# Nanobody substitutions against a Carboxylicivirga STAS/SEC14 domain-containing protein

The target was a STAS/SEC14 domain-containing protein from Carboxylicivirga, possibly a single domain of it.

Target sequence: MDKSTISNTKKQHMTSYAFINNILHVSIEGAATIYDLYDFLDEIGSLDTLPEELKVFYDLRNAQLDLRLDEINVLSKKAEEKTLQCKSVKTAFCVVDPKITAYTMLFSWLPENSKIKREQFSTKEAAIKWLNAD

Starting nanobody, numbered sequentially along the chain: EVQLVESGGGLVQAGGSLRLSCVASGISSDDLDSAWYRQPPGNERDWVATILGGFISYADSVKGRFTVSRDNAKNTLYLQMNSLEPEDTATYYCWDLDGSIWGQGTLVTVSS

A model of the two together, with the target as the first chain:
């Protein structure tokens, strides 16, 4: 799987991902734009290896999200569309920055589909524990 | 320029209540998108609650006990804290999304 990293050299941005113990681990470092996030979601949605019960861990502790608040709704809909083949999607965000925390909270409130759950955590340990809980 | 001033902290017995205020100045009108954080003595700053437009979210440790509200006419964010526990002892900060800035904090001490 040699497409584990998406980088934006103009913005010093790095997105990387890997499946580890049935969890998709995603790390975003640096300033990511809405288009960087669209590209990532498109790549993930094109994988034919997504599990039926998708569990995602986002490490955003070193991220700067160069987004407007009104773009979060569009991003949420795109994330849902790109994972439609999954029976369930659990997403845990590891966040420390209050702006990113606020954005992930809005992102987490938007889905009305009970098969989609999104939650914020301050530590990776708590996030992984939640992802593995039924 | 956005400025935030917290007030309402103090000493309270366990089981008691306090209401914190965060008065904002220099914000553009309707979008007091804000959060409450707290820093317990000797610890890192922890998220407490966020209000974003019509959405409100709380940390698990305060759900059912704390309530965020705002008064747009006064540009004021409130944190109503009920059923206080000694573990709630901290300096409480408000944070504003537009300015990406913190207030100076207000100390809450909950005695057993």
């Amino acid at each position: 799987m040699d497409k584990s990293t998406i980088s934006n050299t103009k913005k010093q941005h790095m997105t990387s991902y890997a499946f580890i113990n049935n969890i998709l681990h995603v790390s975003i470092e640096g300033a990511a734009t809405i288009y960087d996030l669209y590209d990532f979601l498109d790549e993930i949605g094109s994988l034919d290896t997504l599990p039926e019960e998708l569990k995602v861990f986002y490490d955003l502790r070193n991220a700067q999200l160069d987004l407007r608040l009104d773009e979060i709704n569009v991003l949420s809909k795109k994330a849902e569309e790109k994972t439609l083949q999954c029976k369930s999607v659990k997403t845990a965000f590891c966040v420390v920055d209050p702006k990113i925390t606020a954005y992930t909270m809005l992102f987490s409130w938007l889905p009305e589909n009970s098969k989609i759950k999104r939650e914020q955590f301050s530590t990776k340990e708590a996030a992984i524990k939640w992802l593995n809980a039924d | 320029e956005v400025q935030l001033v917290e007030s309402g902290g103090g000493l309270v017995q366990a089981g008691g209540s306090l209401r914190l205020s965060c008065v904002a100045s220099g914000i553009s009108s309707d979008d007091l998108d804000s959060a409450w954080y707290r820093q317990p003595p000797g610890n890192e700053r922890d998220w407490v609650a966020t209000i974003l437009g019509g959405f409100i979210s709380y940390a698990d440790s305060v759900k059912g006990r704390f309530t965020v509200s705002r008064d747009n006419a006064k540009n004021t964010l409130y944190l109503q804290m009920n059923s206080l526990e000694p573990e709630d002892t901290a300096t409480y900060y408000c944070w504003d999304l537009d300015g990406s800035i913190w207030g100076q904090g207000t100390l809450v001490t909950v005695s057993s």

All structures and binding effects described here were computed, and none was measured.

## CDR1 and the CDR2 face

The first mutant was D33Y in the binder's CDR1, where the aspartate only grazed target L69. With D33Y engineered in, the target was predicted to find the binder an essentially unchanged partner, so the starting design remained the baseline. The tyrosine lay against target A102 and M105, and the binder repositioned, bringing its L52 to target W109 and its L97 to A102. The added contacts brought no clear benefit.

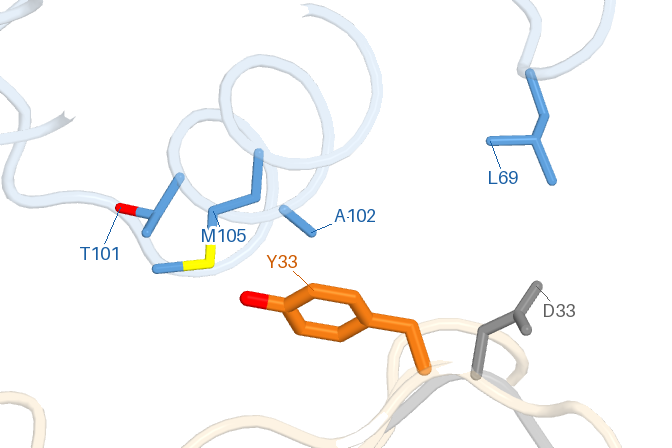
D33Y with target L69, T101, A102 and M105, showing the old side chain in gray, the new one in orange and target residues in blue. The close-ups each come from a single predicted structure, whose polar contacts are dashed; only those that persist from model to model count as bonds in the text.

D33G/L52Q/F55Y changed that same aspartate along with CDR2 residues L52, which touched target A102, and F55, which covered target L106 and W109. In this variant, predicted recognition of the target was far poorer than in the baseline. No reliable binding arrangement emerged. A polar glutamine may have suited the nonpolar surface badly, but the three substitutions could not be judged separately.

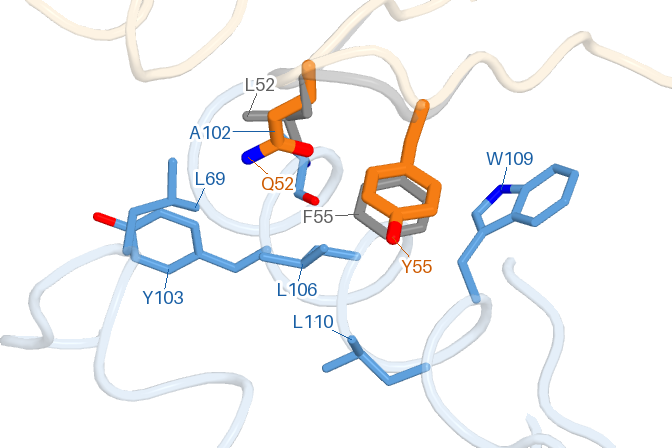
L52Q and F55Y laid onto the baseline pose, with target L69, A102, Y103, L106, W109 and L110.

F55N exchanged the ring resting on target L106 and W109 for a small amide. Here the substitution kept computed binding about steady, and it was not carried forward. The asparagine still met W109 but no longer reached L106, suggesting that an aromatic ring was dispensable at this position.

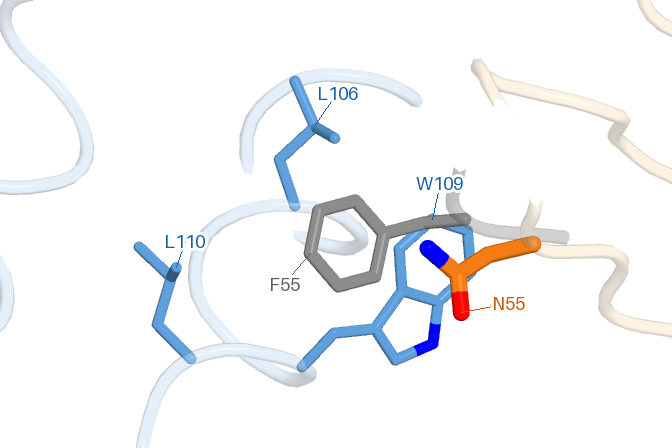
F55N with target L106, W109 and L110.

T50R/F55M/W95F altered the binder's CDR2 contacts with target M105 (from T50) and with L106 and W109 (from F55), plus the CDR3 tryptophan against target P98 and K99. With these in place, the binder was predicted to underperform the baseline by a wide margin. Its placement on the target became uncertain. Putting a charge beside M105 and shrinking the tryptophan were both plausible causes, neither tested alone.

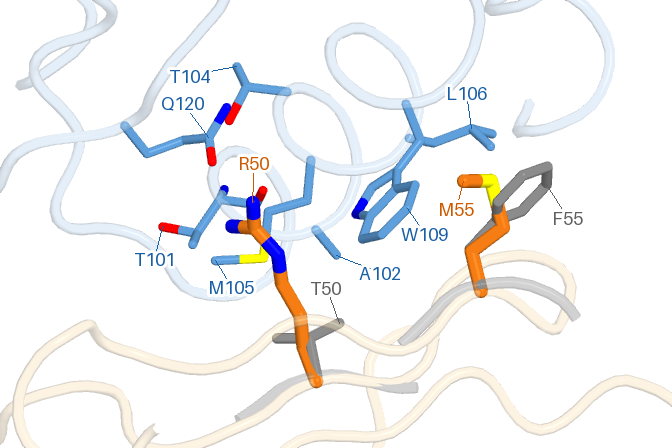
T50R and F55M superimposed on the baseline pose, with target T101, A102, T104, M105, L106, W109 and Q120.

S57T added a methyl group to a CDR2 serine that had only brushed target M105. Relative to the baseline, the mutant was expected to bind far worse. It could not be placed on the target with confidence. The serine's faint contact did not explain so large an effect, although branching next to the backbone might have disturbed the local conformation.

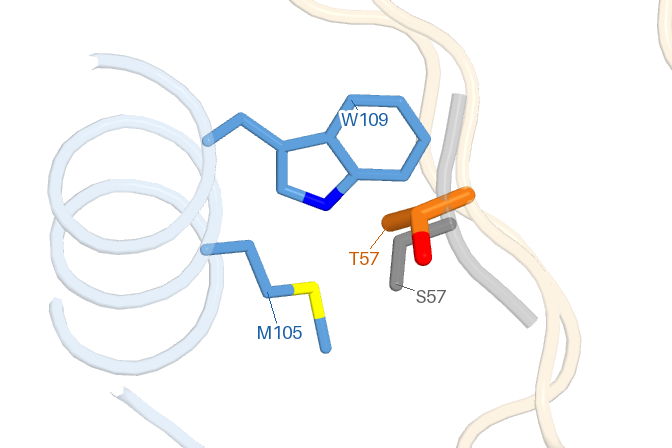
S57T with target M105 and W109.

## CDR3 and CDR2 position 57

D98E lengthened a CDR3 aspartate that had no persistent contact with the target. Once it was introduced, the target was predicted to find the binder a tighter partner, and D98E became the baseline. The glutamate made no lasting contact either, so the contacts offered no explanation. An indirect effect on the loop was possible.

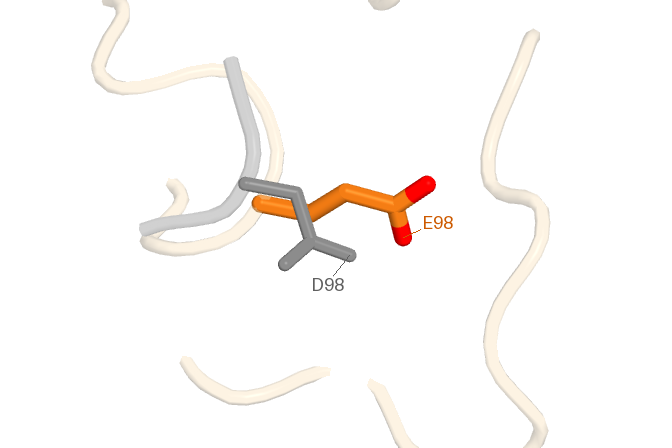
D98E, with no target residue near enough to be drawn.

F55I/S57Y/W95M replaced binder F55, against target L106 and W109, binder S57, which in the new baseline lay against W109, and binder W95, against target P98 and K99. Modelled recognition in this variant was much poorer than in the baseline. No dependable complex was obtained. This was another heavy loss involving W95, which hinted that its broad ring mattered, though the accompanying substitutions left that unproven.

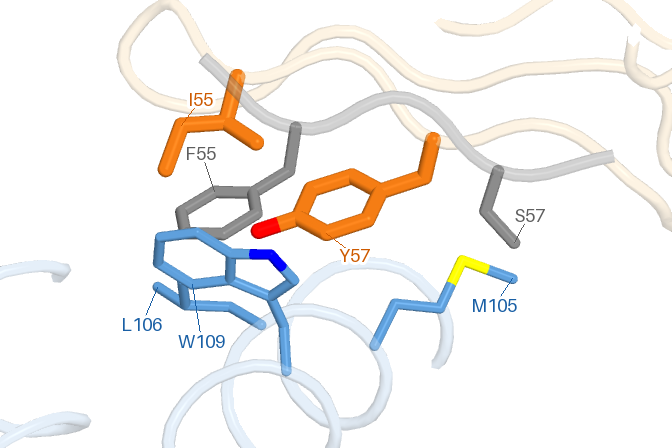
S57Y and F55I with target M105, L106 and W109.

S57Y/L97Y/S100I enlarged binder S57, beside target W109, and two CDR3 residues: L97, which touched target L69, and S100, which skimmed target K99. Here the combination sharply lowered predicted binding. The binder's position was again unresolved. The added bulk may have crowded the interface, but no single substitution could be blamed.

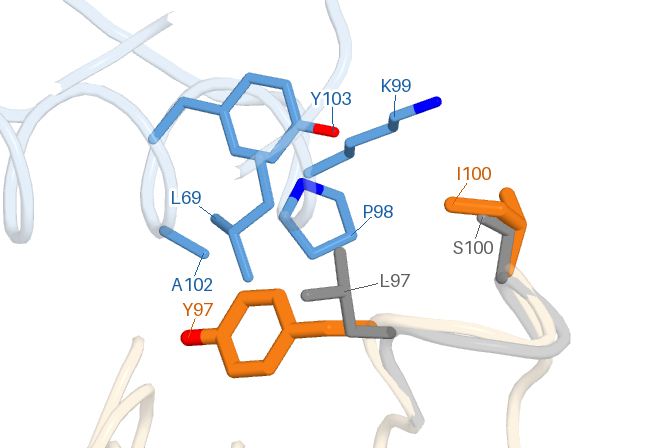
S57Y/L97Y/S100I laid onto the baseline pose, showing L97Y and S100I with target L69, P98, K99, A102 and Y103.

S57F changed only the serine next to target W109. With it in place, the binder appeared in the model to roughly match the baseline, which was retained. The phenylalanine contacted target M105 and W109. As the binder resettled, its L52 reached target Y103 and its L97 reached K99, while its T50 lost M105, so gains and losses may have cancelled. Size alone evidently could not account for the earlier S57T result.

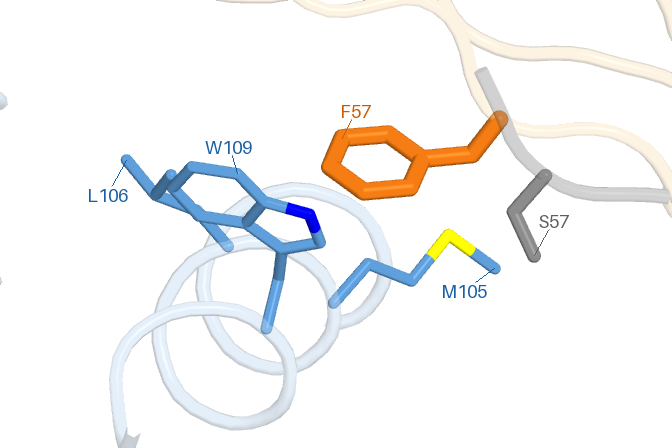
S57F with target M105, L106 and W109.

S100E put an acid in place of the CDR3 serine that lightly touched target K99. Relative to the baseline, it was predicted to bind better, and it was carried forward with D98E. The glutamate lay along K99 and formed a salt bridge with it, while framework W47 of the binder gained contact with target F121. The likely benefit came from a side chain with both the reach and the charge to pair with the lysine.

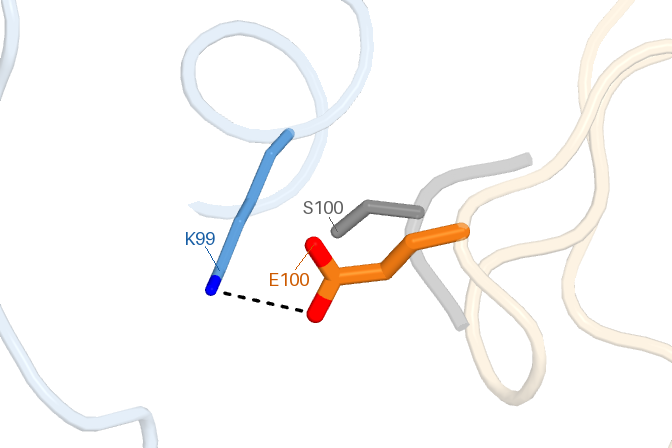
S100E with target K99.

## CDR2 and its neighbors along the target helix

T50Y enlarged the CDR2 threonine then resting on target A102 and M105. With this substitution built in, the target was expected to find the binder about as good a partner as before, and the baseline stood. The tyrosine kept those contacts, added target T101 and hydrogen-bonded to the backbone of target P98. The binder also moved: its D46 gained a hydrogen bond to target S122, and its W47 and F55 met M105. However, its Y37 lost a hydrogen bond to the target V96 backbone, and W47 left T101 and Q120. The exchange apparently came out even.

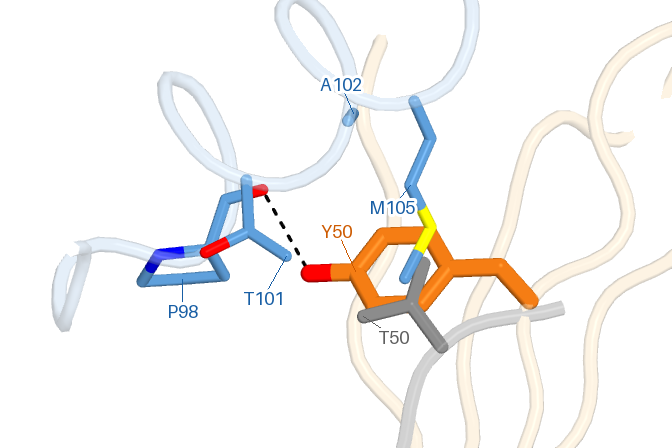
T50Y with target P98, T101, A102 and M105.

L52I/G53Q/F55Y reworked CDR2, where L52 touched target A102 and M105, G53 had no stable contact, and F55 touched target W109. In this variant, computed recognition improved over the baseline, and all three substitutions were kept. Binder I52 met target L69, A102 and L106, Q53 reached L69 and L106, and Y55 spanned L106 and W109.

In the adjusted pose, binder S57 hydrogen-bonded to target W109, W47 met M105 and L97 met K99. Binder W47 gave up target Q120 and F121, and Y37 lost its bond to the V96 backbone. Fuller coverage of the target's leucines probably helped, but the credit belonged to the set. F55Y had also appeared in an earlier heavy loss, so its effect alone remained unknown.

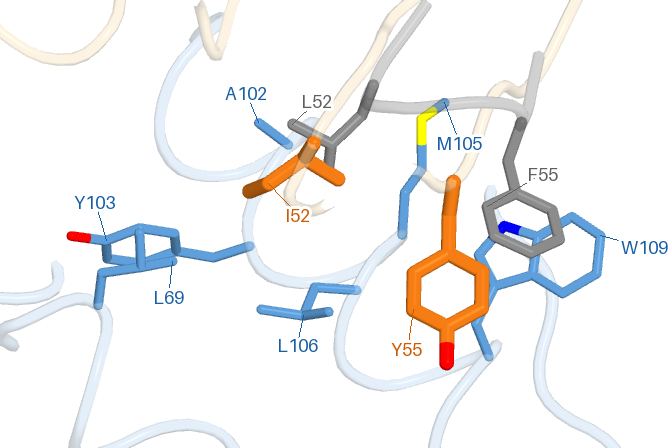
L52I and F55Y with target L69, A102, Y103, M105, L106 and W109.

I56M changed a CDR2 isoleucine in marginal contact with target W109. Here the substitution left predicted binding about level, and it was not adopted. The methionine stayed just as peripheral, consistent with a side chain that contributed little to the interface.

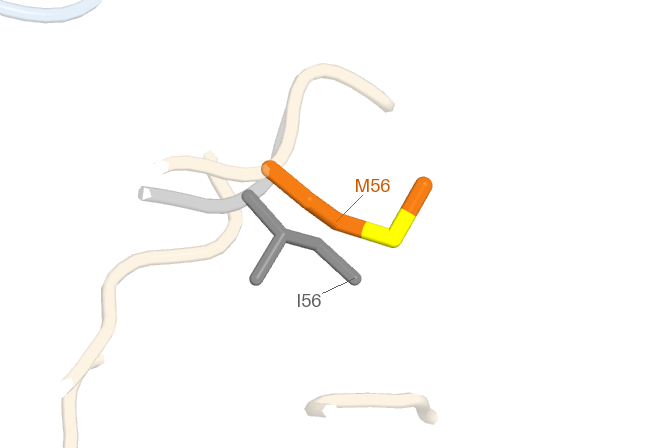
I56M, with no target residue within drawing range.

T50E introduced a charge at the binder threonine lying against target A102 and M105. With it in place, the binder fell far short of the baseline in the predictions. The glutamate touched the same residues, so the likely cost was chemical: a carboxylate sheds water reluctantly, and this nonpolar patch offered it no partner. That fitted the tolerance of uncharged tyrosine here, and the loss in the mutant containing T50R.

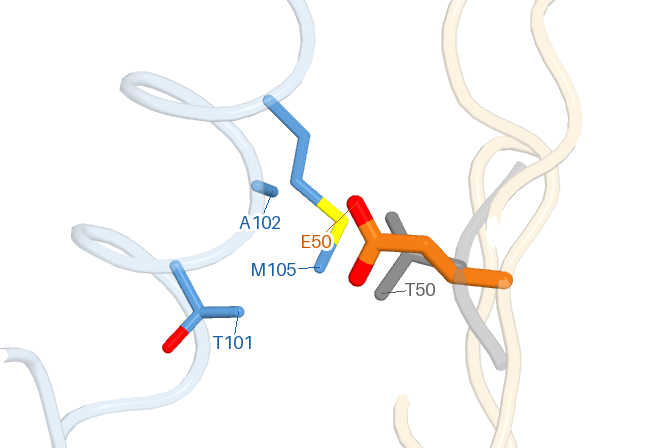
T50E with target T101, A102 and M105.

I56P/L97Y/G99S altered binder I56, at the fringe of target W109, binder L97, against target L69, K99 and Y103, and binder G99, which had no regular contact. Relative to the baseline, the mutant was predicted to bind much worse. Even so, P56 rested on W109 and made a backbone hydrogen bond to it. Y97 kept the leucine's partners, added target A102 and hydrogen-bonded to the target L67 backbone, while S99 remained unengaged.

Elsewhere, binder K63 formed a salt bridge with target E119, but binder D60 also approached that like-charged residue. This repulsion, or loop strain from adding proline and removing glycine, might have outweighed the new contacts. L97Y had now featured in two large losses without being isolated.

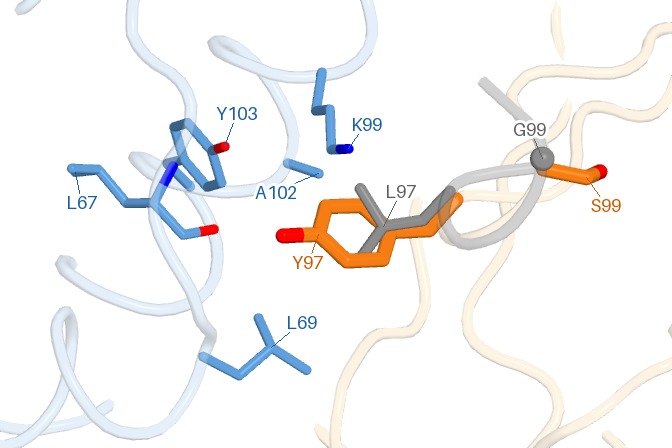
L97Y and G99S with target L67, L69, K99, A102 and Y103.

I52W enlarged the CDR2 isoleucine seated among target L69, A102 and L106. With tryptophan engineered in, the target was predicted to find the binder a much looser partner, and the baseline was kept. The ring touched the same residues, but the binder was displaced. Its W47 lost target M105, T50 lost A102 and Q53 lost L69. Binder Y37 regained its bond to the target V96 backbone, and W47 and S57 engaged target Q120, evidently without compensating. The ring was probably too large to fit without unseating its neighbors.

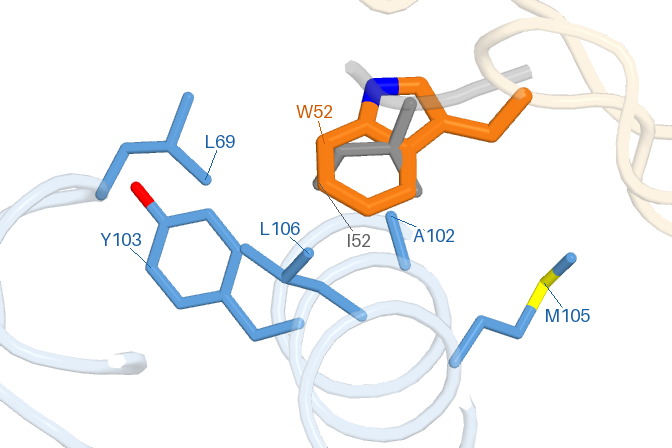
I52W with target L69, A102, Y103, M105 and L106.

## The assembled interface

The best design overall carried L52I/G53Q/F55Y/D98E/S100E. It was predicted to bind far better than the starting nanobody, and its interface was modelled with confidence.

Final sequence: EVQLVESGGGLVQAGGSLRLSCVASGISSDDLDSAWYRQPPGNERDWVATIIQGYISYADSVKGRFTVSRDNAKNTLYLQMNSLEPEDTATYYCWDLEGEIWGQGTLVTVSS

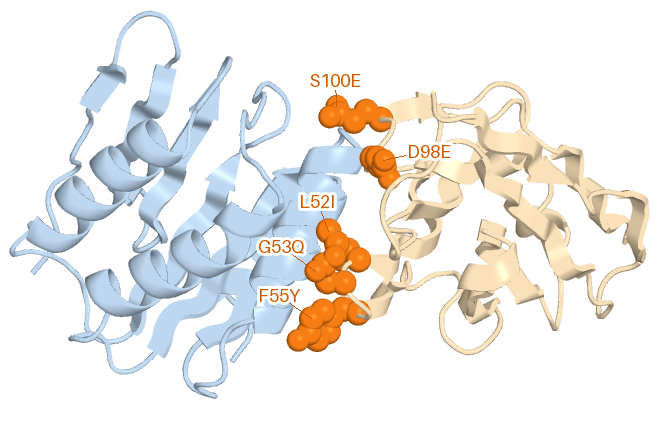
The whole final complex, with the target in pale blue, the binder in pale orange and side chains differing from the start as orange spheres.

## What the predictions favored

The predictions favored close coverage of a mostly nonpolar, helical target surface. Binder aromatics Y37, W95 and W102 gathered around target P98, while binder W47, T50 and S57 covered target M105. Position 50 suited an uncharged side chain, and position 52 a compact aliphatic one near target L69, A102 and L106. Binder Q53 and Y55 extended coverage across L69, L106 and W109 as part of a favorable set, although position 55 had earlier tolerated asparagine. Serine at 57 supplied a hydrogen bond to W109.

In CDR3, leucine at 97 bridged target L69, K99 and Y103, and glutamate at 100 gave the clearest single gain in chemical terms by pairing with target K99. Glutamate at binder position 98 was also favored, for no visible reason.

The predictions argued against an acid at binder position 50, tryptophan at 52 and threonine at 57. Replacing W95 or L97, or placing arginine at 50, looked risky only on the evidence of combined substitutions. Extra contacts alone were a poor guide to predicted binding, especially when making them cost neighboring residues their own.